# Shaping a nanobody against DinB

The target is the damage-inducible protein DinB from Spirochaetota, possibly just one domain of it. The binder is a nanobody of 115 residues.

Target sequence: MKDCLIAMAKYNRQANEAMCVILKSADKEKIGKDCGTFYHSALGALGHIAAAEAIWLKRFASFGAYAPLEKSKTLGMEMDAIKARIAVDLSEAASLLDELDVVLLEYVEALSDAELSKTVQYKNTRGDVFEKAYWQTILHALTHGIHHRGEVSAMLDIQGIKNDFSGFTSYTY

Starting design: QVQLQESGGGLVQAGGSLRLSCAVSGIIFSEYWMYWYRQAPGKQRELVAIIDDDGKPSYADSAKGRFTISRDNTKNTVYLQMDNLKPEDTAVYYCNAKDGDLGYWGQGTQVTVSS

Predicted structure:
Amino acid sequence: MKDCLIAMAKYNRQANEAMCVILKSADKEKIGKDCGTFYHSALGALGHIAAAEAIWLKRFASFGAYAPLEKSKTLGMEMDAIKARIAVDLSEAASLLDELDVVLLEYVEALSDAELSKTVQYKNTRGDVFEKAYWQTILHALTHGIHHRGEVSAMLDIQGIKNDFSGFTSYTY
Amino acid sequence: QVQLQESGGGLVQAGGSLRLSCAVSGIIFSEYWMYWYRQAPGKQRELVAIIDDDGKPSYADSAKGRFTISRDNTKNTVYLQMDNLKPEDTAVYYCNAKDGDLGYWGQGTQVTVSS
């Protein structure tokens, strides 16, 4: 279980790196163009990926004491400040996402199989309580990234921007 | 029998230059996107530069303005020209070839930048 989550977290950072390098090289007008998706543009979807990962890492910090999460200056920021940094520009959003991806991998590496089998509780923004297997919450955060990177790739395709960042096994080593 | 062989690493003083090469065999090189990554001791492997199958380069922030990726499809080789090197550029540099789900890594070449 843990080895699979580590492989996915490594992939998550590498895929985000490649995506952000491609976005920074692309025509600024094209990556900001509203393609009719829920988050509107490639840039909008990137912003959502970063914000959602920050929310999940803050939830994970409530599940126990984990040095990678406690030492993160980025996770020490309030969500409003994180969202404000994401909104500055592509460079800031990409930088913040990479900081979170590094922390996420370090955190997953610090977990034990025994911890991953336990039930954890957290609340949504409405105060509703959820109870899930620990590993399910981590897998949710990682699969969320996969889903929205697929949206970014499709929007880049529509805009005529070549991209090749989605393959999982092309990153493993 | 796919092989990616990096070369050109070494010890260089800060402000100096190095040119890395990666010779590739066992694939149709012109169909692959080529990547340079680096990994410093105790750190995660990080992306440095991409060059697509049409020869269009893209750079990570750490490389922009200092490094140049290029490819020669007649020699099945990708290059990384590294200028104005800094001690923080010290790492093992890996080349990587990708075509969708297909991916291959080289063994890496050490770059050490002394202050």
């Amino acid at each position: 279980m843990k080895d699979c989550l580590i492989a996915m977290a490594k992939y998550n950072r590498q895929a985000n790196e490649a995506m952000c390098v491609i976005l920074k090289s692309a025509d600024k007008e094209k990556i900001g163009k509203d393609c009719g998706t829920f988050y509107h543009s490639a840039l909008g979807a990137l912003g959502h990926i970063a914000a959602a990962e920050a929310i999940w890492l803050k939830r994970f910090a409530s599940f126990g004491a984990y040095a990678p999460l406690e030492k993160s200056k980025t996770l020490g920021m309030e969500m409003d400040a994180i969202k404000a940094r994401i909104a500055v520009d592509l460079s800031e959003a990409a930088s913040l996402l990479d900081e979170l991806d590094v922390v996420l991998l370090e955190y997953v590496e610090a977990l034990s199989d025994a911890e991953l089998s336990k039930t954890v509780q957290y609340k949504n923004t409405r105060g509703d309580v959820f109870e899930k297997a620990y590993w399910q919450t981590i897998l949710h955060a990682l699969t969320h990234g996969i889903h929205h990177r697929g949206e970014v790739s499709a929007m880049l395709d529509i805009q005529g921007i070549k991209n090749d960042f989605s393959g999982f096994t092309s990153y493993t080593y | 029998q796919v092989q990616l062989q990096e070369s050109g690493g070494g010890l260089v003083q800060a402000g100096g230059s190095l040119r890395l090469s990666c010779a590739v065999s066992g694939i149709i090189f012109s169909e692959y996107w080529m990547y340079w990554y680096r990994q410093a001791p105790g750190k995660q492997r990080e992306l440095v530069a991409i060059i697509d199958d049409d020869g269009k380069p893209s750079y990570a922030d750490s490389a922009k303005g200092r490094f140049t990726i290029s490819r020669d499809n007649t020699k099945n080789t990708v290059y990384l020209q590294m200028d104005n090197l800094k001690p923080e550029d010290t790492a093992v540099y890996y080349c990587n070839a990708k075509d969708g789900d297909l991916g291959y890594w080289g063994q890496g070449t050490q770059v050490t930048v002394s202050s």

Every effect described here rests on a computed assessment of a predicted structure, and neither has been measured. Residues are numbered sequentially along each chain, without an antibody numbering scheme.

The starting design lies across the target's helices and loops. On the helices, binder Leu47 and Ile50 rest against target Ala18 and Val21, binder Gln44 hydrogen-bonds to target Arg13, and binder Asp61 pairs with target Lys24. On the loops, the nanobody's CDR1 and CDR2 meet target residues 162 to 164, while CDR3 runs from Asp164 to Tyr171.

## Facing target Lys162, Asp164 and Ser170

Problem: Binder Leu102, in CDR3, only grazes target Ser170. What follows from changing leucine 102 to glutamate?

Solution: The design ranks worse than the start. Glu102 is just as peripheral, but binder Gly100 loses its backbone hydrogen bond to Ser170. A charge with no partner may unsettle the loop.

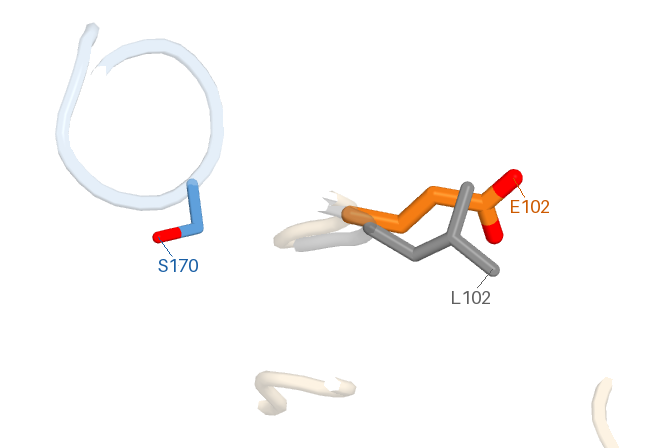
Leucine 102 to glutamate beside target Ser170, with the old side chain gray, the new one orange and the target's residues blue. Here and below, any dashes link polar atoms that lie close in one sampled model; a bond that most other predictions lack is treated as absent in the text.

Problem: Binder Trp33, in CDR1, lies against target Lys162, Asn163 and Asp164. How does tryptophan 33 to aspartate fare?

Solution: Predicted affinity falls sharply. The ring's contacts vanish, Asp33 sits near target Asp164, and binder Gly100 again loses its bond to Ser170. Lost surface and repulsion between acids probably both contribute.

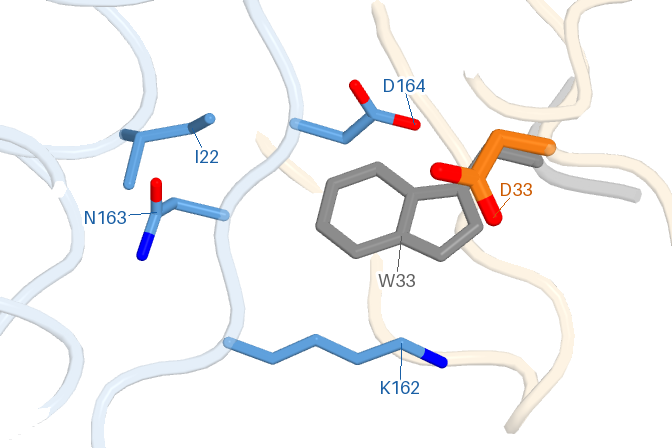
Tryptophan 33 to aspartate, with target Ile22, Lys162, Asn163 and Asp164.

Problem: Binder Asp99, in CDR3, sits close to the like charge of target Asp164. What does aspartate 99 to arginine do?

Solution: The replacement is computed to be favorable, and this design becomes the current lead. Arg99 only brushes Asp164 and forms no salt bridge, so relief of repulsion is the likely benefit.

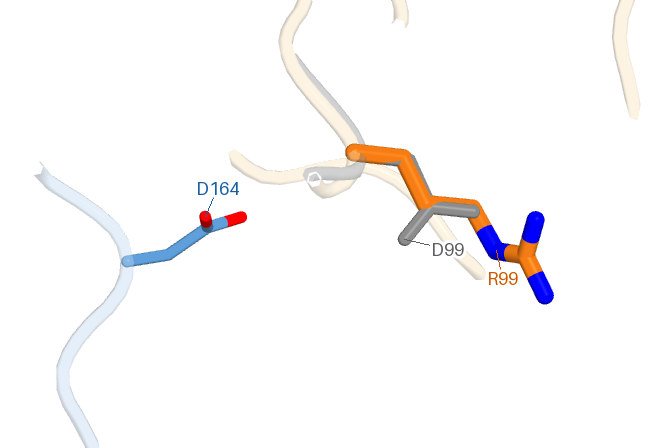
Aspartate 99 to arginine, with target Asp164.

Problem: Binder Asp53, in CDR2, forms a salt bridge with target Lys162. Does aspartate 53 to glutamate matter?

Solution: The ranking hardly moves, and the current lead stays. Glu53 keeps the bridge, and binder Asp52 forms one too. The flexible lysine seems to accommodate an acid of either length.

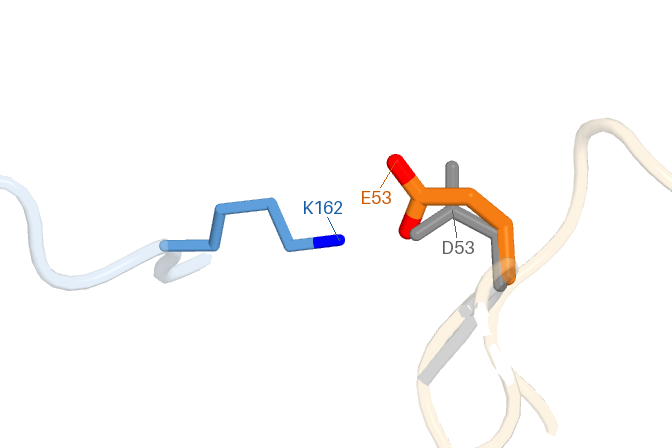
Aspartate 53 to glutamate, with target Lys162.

## Along CDR3 and the edge of CDR2

Problem: Binder Gly103, in CDR3, makes slight contact with target Thr169 and Ser170. What comes of glycine 103 to proline?

Solution: The result is a predicted loss. Pro103 presses against both residues, but the hydrogen bonds from binder Tyr35 and Gln44 to the target's backbone disappear, as does binder Trp33's contact with target Ile22. The rigid ring may shift how the nanobody sits.

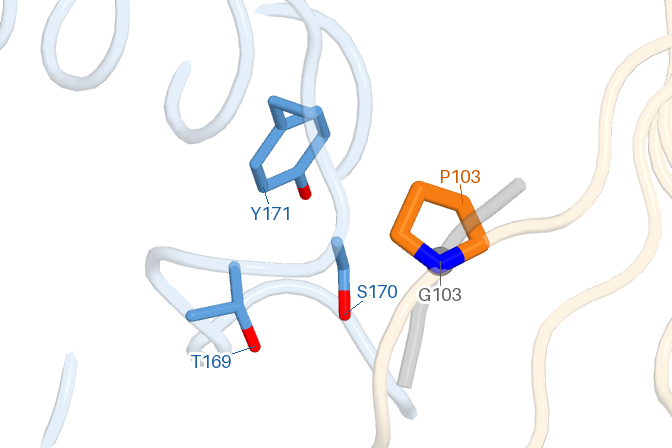
Glycine 103 to proline, with target Thr169, Ser170 and Tyr171.

Problem: Starting again from that lightly touching Gly103, how does glycine 103 to arginine compare?

Solution: It ranks about level with the current lead, which is kept. Arg103 leans on target Ser170 and hydrogen-bonds to its backbone. Binder Tyr59 gains a backbone bond to target Ser25, while binder Gln44 loses its hold on target Val102. These shifts appear to cancel.

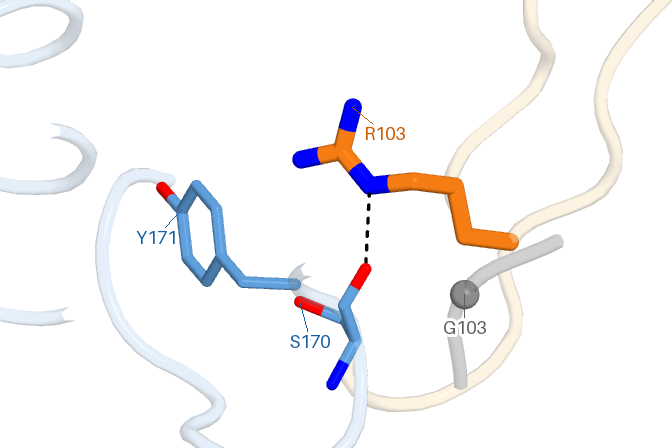
Glycine 103 to arginine, with target Ser170 and Tyr171.

Problem: The backbone of binder Gly100 hydrogen-bonds to target Asp164 and Ser170. What is the effect of glycine 100 to serine?

Solution: Predicted affinity is essentially unchanged, and serine is not adopted. Ser100 keeps the bond to Asp164, though both it and binder Asp101 give up a bond to Ser170. Those links seem dispensable here, so their loss alone may not explain the earlier outcomes.

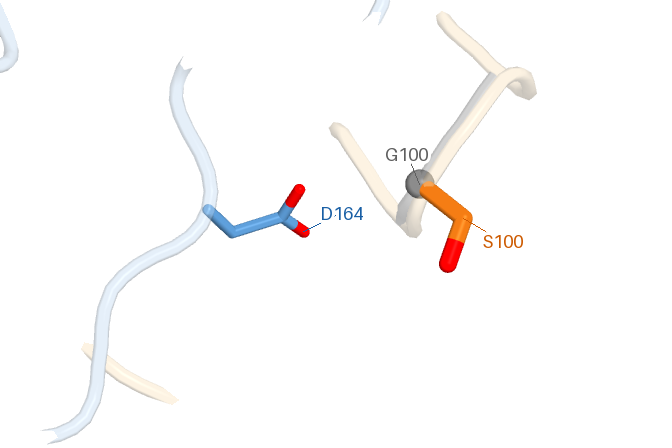
Glycine 100 to serine, with target Asp164.

Problem: Binder Tyr59, in CDR2, just reaches target Val21. Where does tyrosine 59 to arginine leave the design?

Solution: It scores below the current lead. Arg59 merely skims Val21 and Ser25, while binder Gln44 loses its hydrogen bonds to target Arg13 and Val102. Tyrosine may help position the nanobody, though the local contacts do not explain this distant effect.

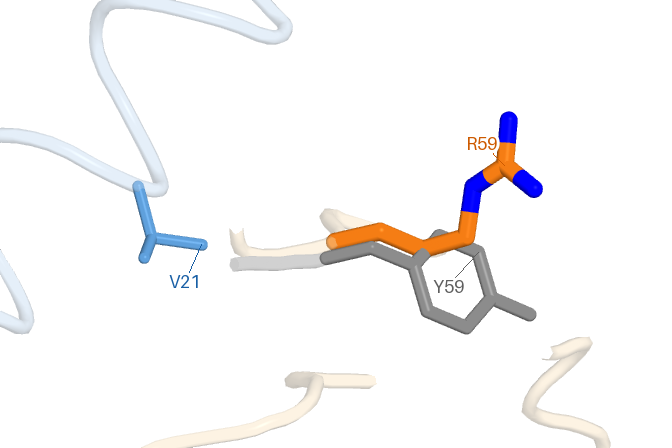
Tyrosine 59 to arginine, with target Val21.

Problem: Back at binder Gly103, on the fringe of target Thr169 and Ser170, what happens with glycine 103 to isoleucine?

Solution: The design ranks far worse. Ile103 settles against target Ser170 and Tyr171, but binder Tyr35 and Gln44 lose the same bonds as with proline. A side chain that branches next to the backbone may be harder to fit than slender arginine.

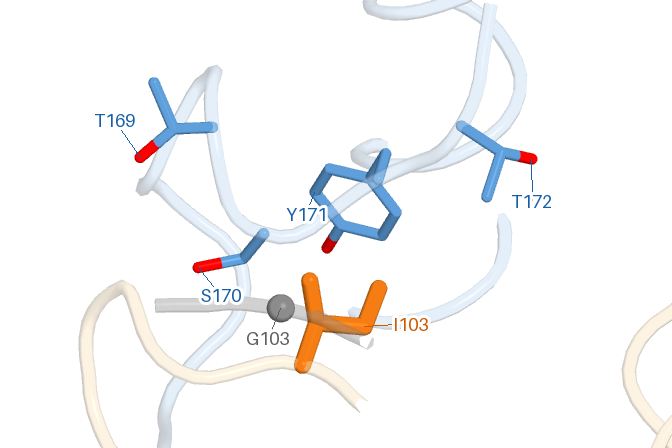
Glycine 103 to isoleucine, with target Thr169, Ser170, Tyr171 and Thr172.

Problem: Threonine is also branched, but smaller and polar. With Gly103 still grazing the same target pair, how does glycine 103 to threonine rank?

Solution: It is computed to be unfavorable, though less so than isoleucine. Thr103 bonds to the backbone of target Ser170, as arginine does, yet binder Gln44 lets go of target Arg13. Position 103 seems to prefer a residue that leaves the backbone flexible.

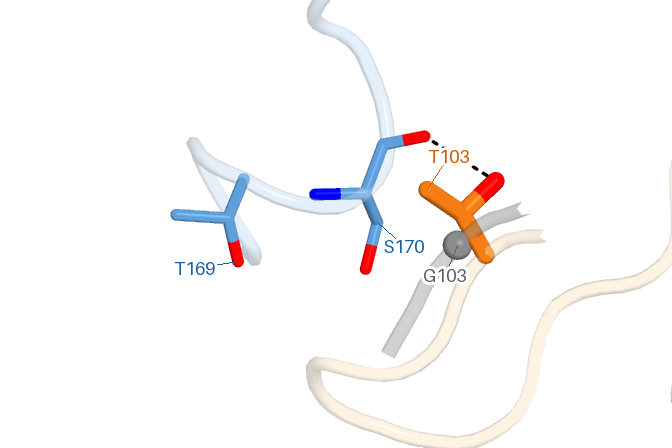
Glycine 103 to threonine, with target Thr169 and Ser170.

## Between the target's helix and its loops

Problem: Binder Met34 has no lasting target contact, and binder Ser58 hydrogen-bonds to target Ser25. What do methionine 34 to leucine and serine 58 to arginine do together?

Solution: Predicted affinity rises, and both replacements enter the current lead. Leu34 stays clear of the target. Arg58 keeps the hydrogen bond and lays its long side chain against target Ile22 and Ser25. That added surface could help, but the two effects cannot be separated.

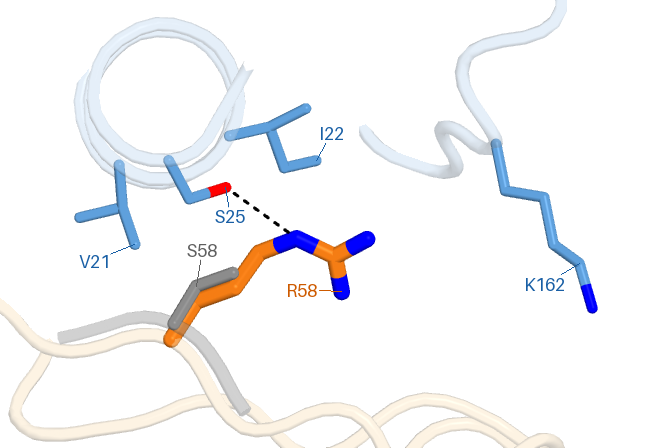
Serine 58 to arginine, with target Val21, Ile22, Ser25 and Lys162.

Problem: Binder Tyr35 hydrogen-bonds to the backbone of target Asp164, and the backbone of binder Asp101 bonds to target Thr169. What results from tyrosine 35 to phenylalanine with aspartate 101 to leucine?

Solution: The pair brings a large predicted loss. Phe35 has no hydroxyl and so cannot make the bond. Leu101 keeps the Thr169 link, touches target Gly167 and adds a backbone bond to Ser170, while binder Trp105 loses contact with target Tyr171. The missing hydroxyl is a plausible cause, but neither replacement is tested alone.

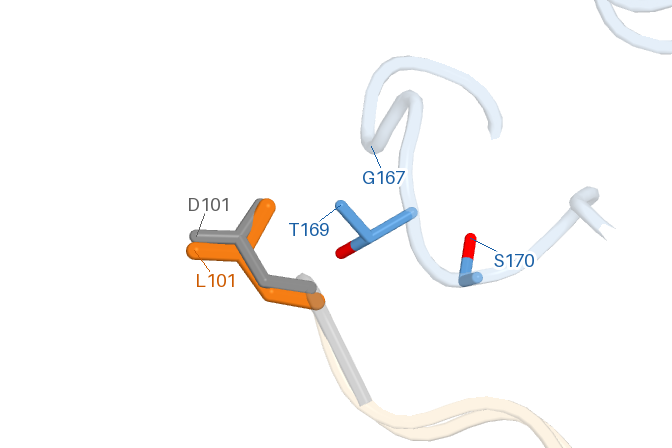
Aspartate 101 to leucine, with target Gly167, Thr169 and Ser170.

Problem: Binder Arg58 now contacts target Ile22 and Ser25, and binder Leu102 still grazes Ser170. How does arginine 58 to serine fare alongside leucine 102 to glutamate?

Solution: The combination ranks worse and is set aside. Ser58 keeps the Ser25 bond and meets target Val21 instead of Ile22. Glu102 adds no contact, and binder Trp105 comes away from target Tyr171. Since glutamate was unfavorable alone, this step cannot establish the worth of Arg58.

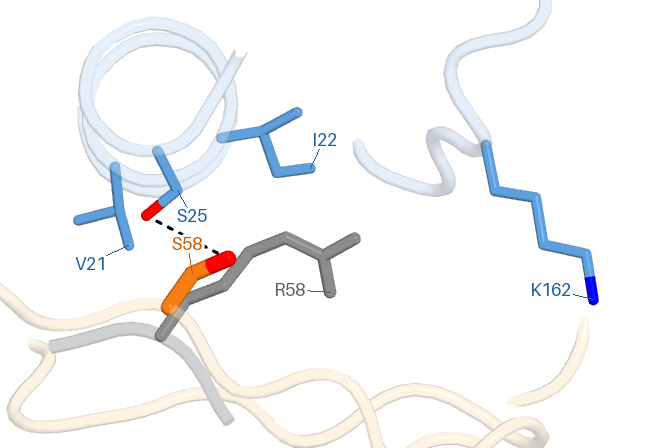
Arginine 58 to serine, with target Val21, Ile22, Ser25 and Lys162.

## CDR3 and CDR2 at the target's loops

Problem: With binder Leu102 at the margin of target Ser170, what does leucine 102 to isoleucine change?

Solution: The two designs rank about equally, and leucine stays. Ile102 makes the same faint contact. Staying nonpolar appears to matter more here than exact shape.

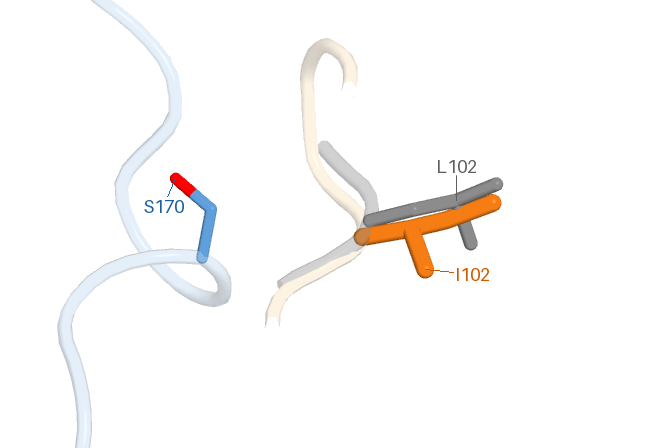
Leucine 102 to isoleucine, with target Ser170.

Problem: Binder Asp53 still pairs with target Lys162. What is the outcome of aspartate 53 to tryptophan?

Solution: The design scores far below the current lead. Trp53 lies against the lysine but cannot form a salt bridge. Although binder Asp52 picks one up, Gln44 loses its bonds to target Arg13 and Val102. Since glutamate is tolerated, lost charge, added bulk or both are likely responsible.

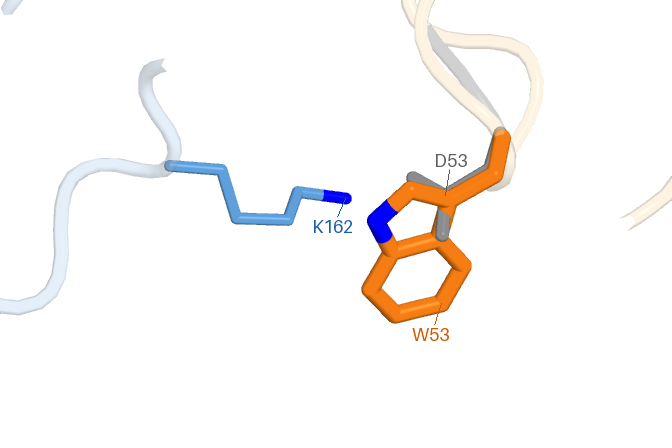
Aspartate 53 to tryptophan, with target Lys162.

Problem: Binder Asn96, at the base of CDR3, makes only glancing contact with target Ser170. How does asparagine 96 to proline fare?

Solution: It gives a predicted gain and joins the current lead. Pro96 has no consistent target contact, but binder Arg45 gains hydrogen bonds to target Gln14 and the Thr172 backbone. Binder Trp105 trades its bonds to the Tyr171 and Thr172 backbones for one to Ser170. Proline probably acts indirectly, by shaping the base of the loop.

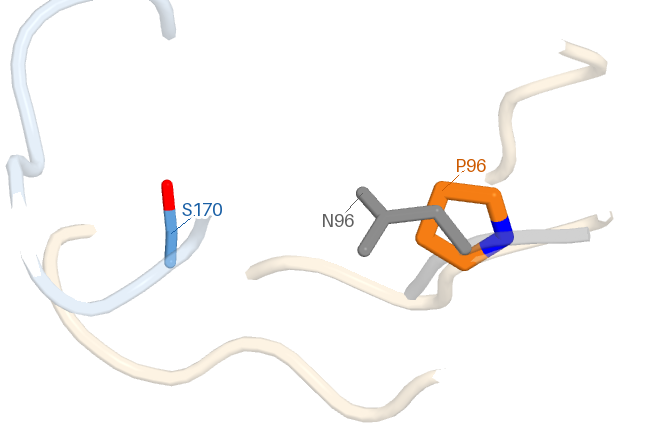
Asparagine 96 to proline, with target Ser170.

## What this target wants

The best design carries methionine 34 to leucine, serine 58 to arginine, asparagine 96 to proline and aspartate 99 to arginine. It ranks far better than the start, and its interface is predicted with confidence.

Final design: QVQLQESGGGLVQAGGSLRLSCAVSGIIFSEYWLYWYRQAPGKQRELVAIIDDDGKPRYADSAKGRFTISRDNTKNTVYLQMDNLKPEDTAVYYCPAKRGDLGYWGQGTQVTVSS

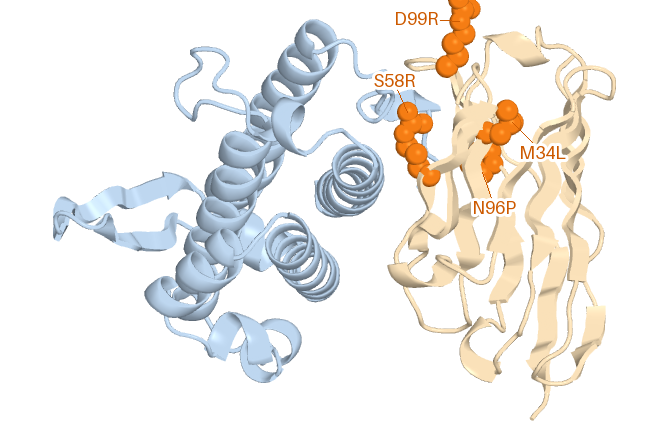
The whole final complex, with the target pale blue, the binder pale orange and the side chains that differ from the start as orange spheres.

At the target's loops, the predictions favor a broad ring at binder position 33 against residues 162 to 164, and an acid of either length at 53, which joins binder Asp54 at target Lys162. They favor arginine over aspartate at 99 and proline at 96. Tyrosine at 35 is probably worth keeping for its bond to the backbone of target Asp164.

On the helices, the modelled interface relies on binder Leu47 and Ile50 covering target Ala18 and Val21, with polar links from binder Gln44, Arg45 and Asp61, though none of these is varied. Arginine at 58 extends that contact, and is favored together with leucine at 34.

The predictions disfavor acids facing target Asp164, glutamate in place of a nonpolar residue at binder 102, tryptophan at 53, arginine at 59, and proline or branched side chains at 103. Above all, they favor new contacts that leave the existing ones in place.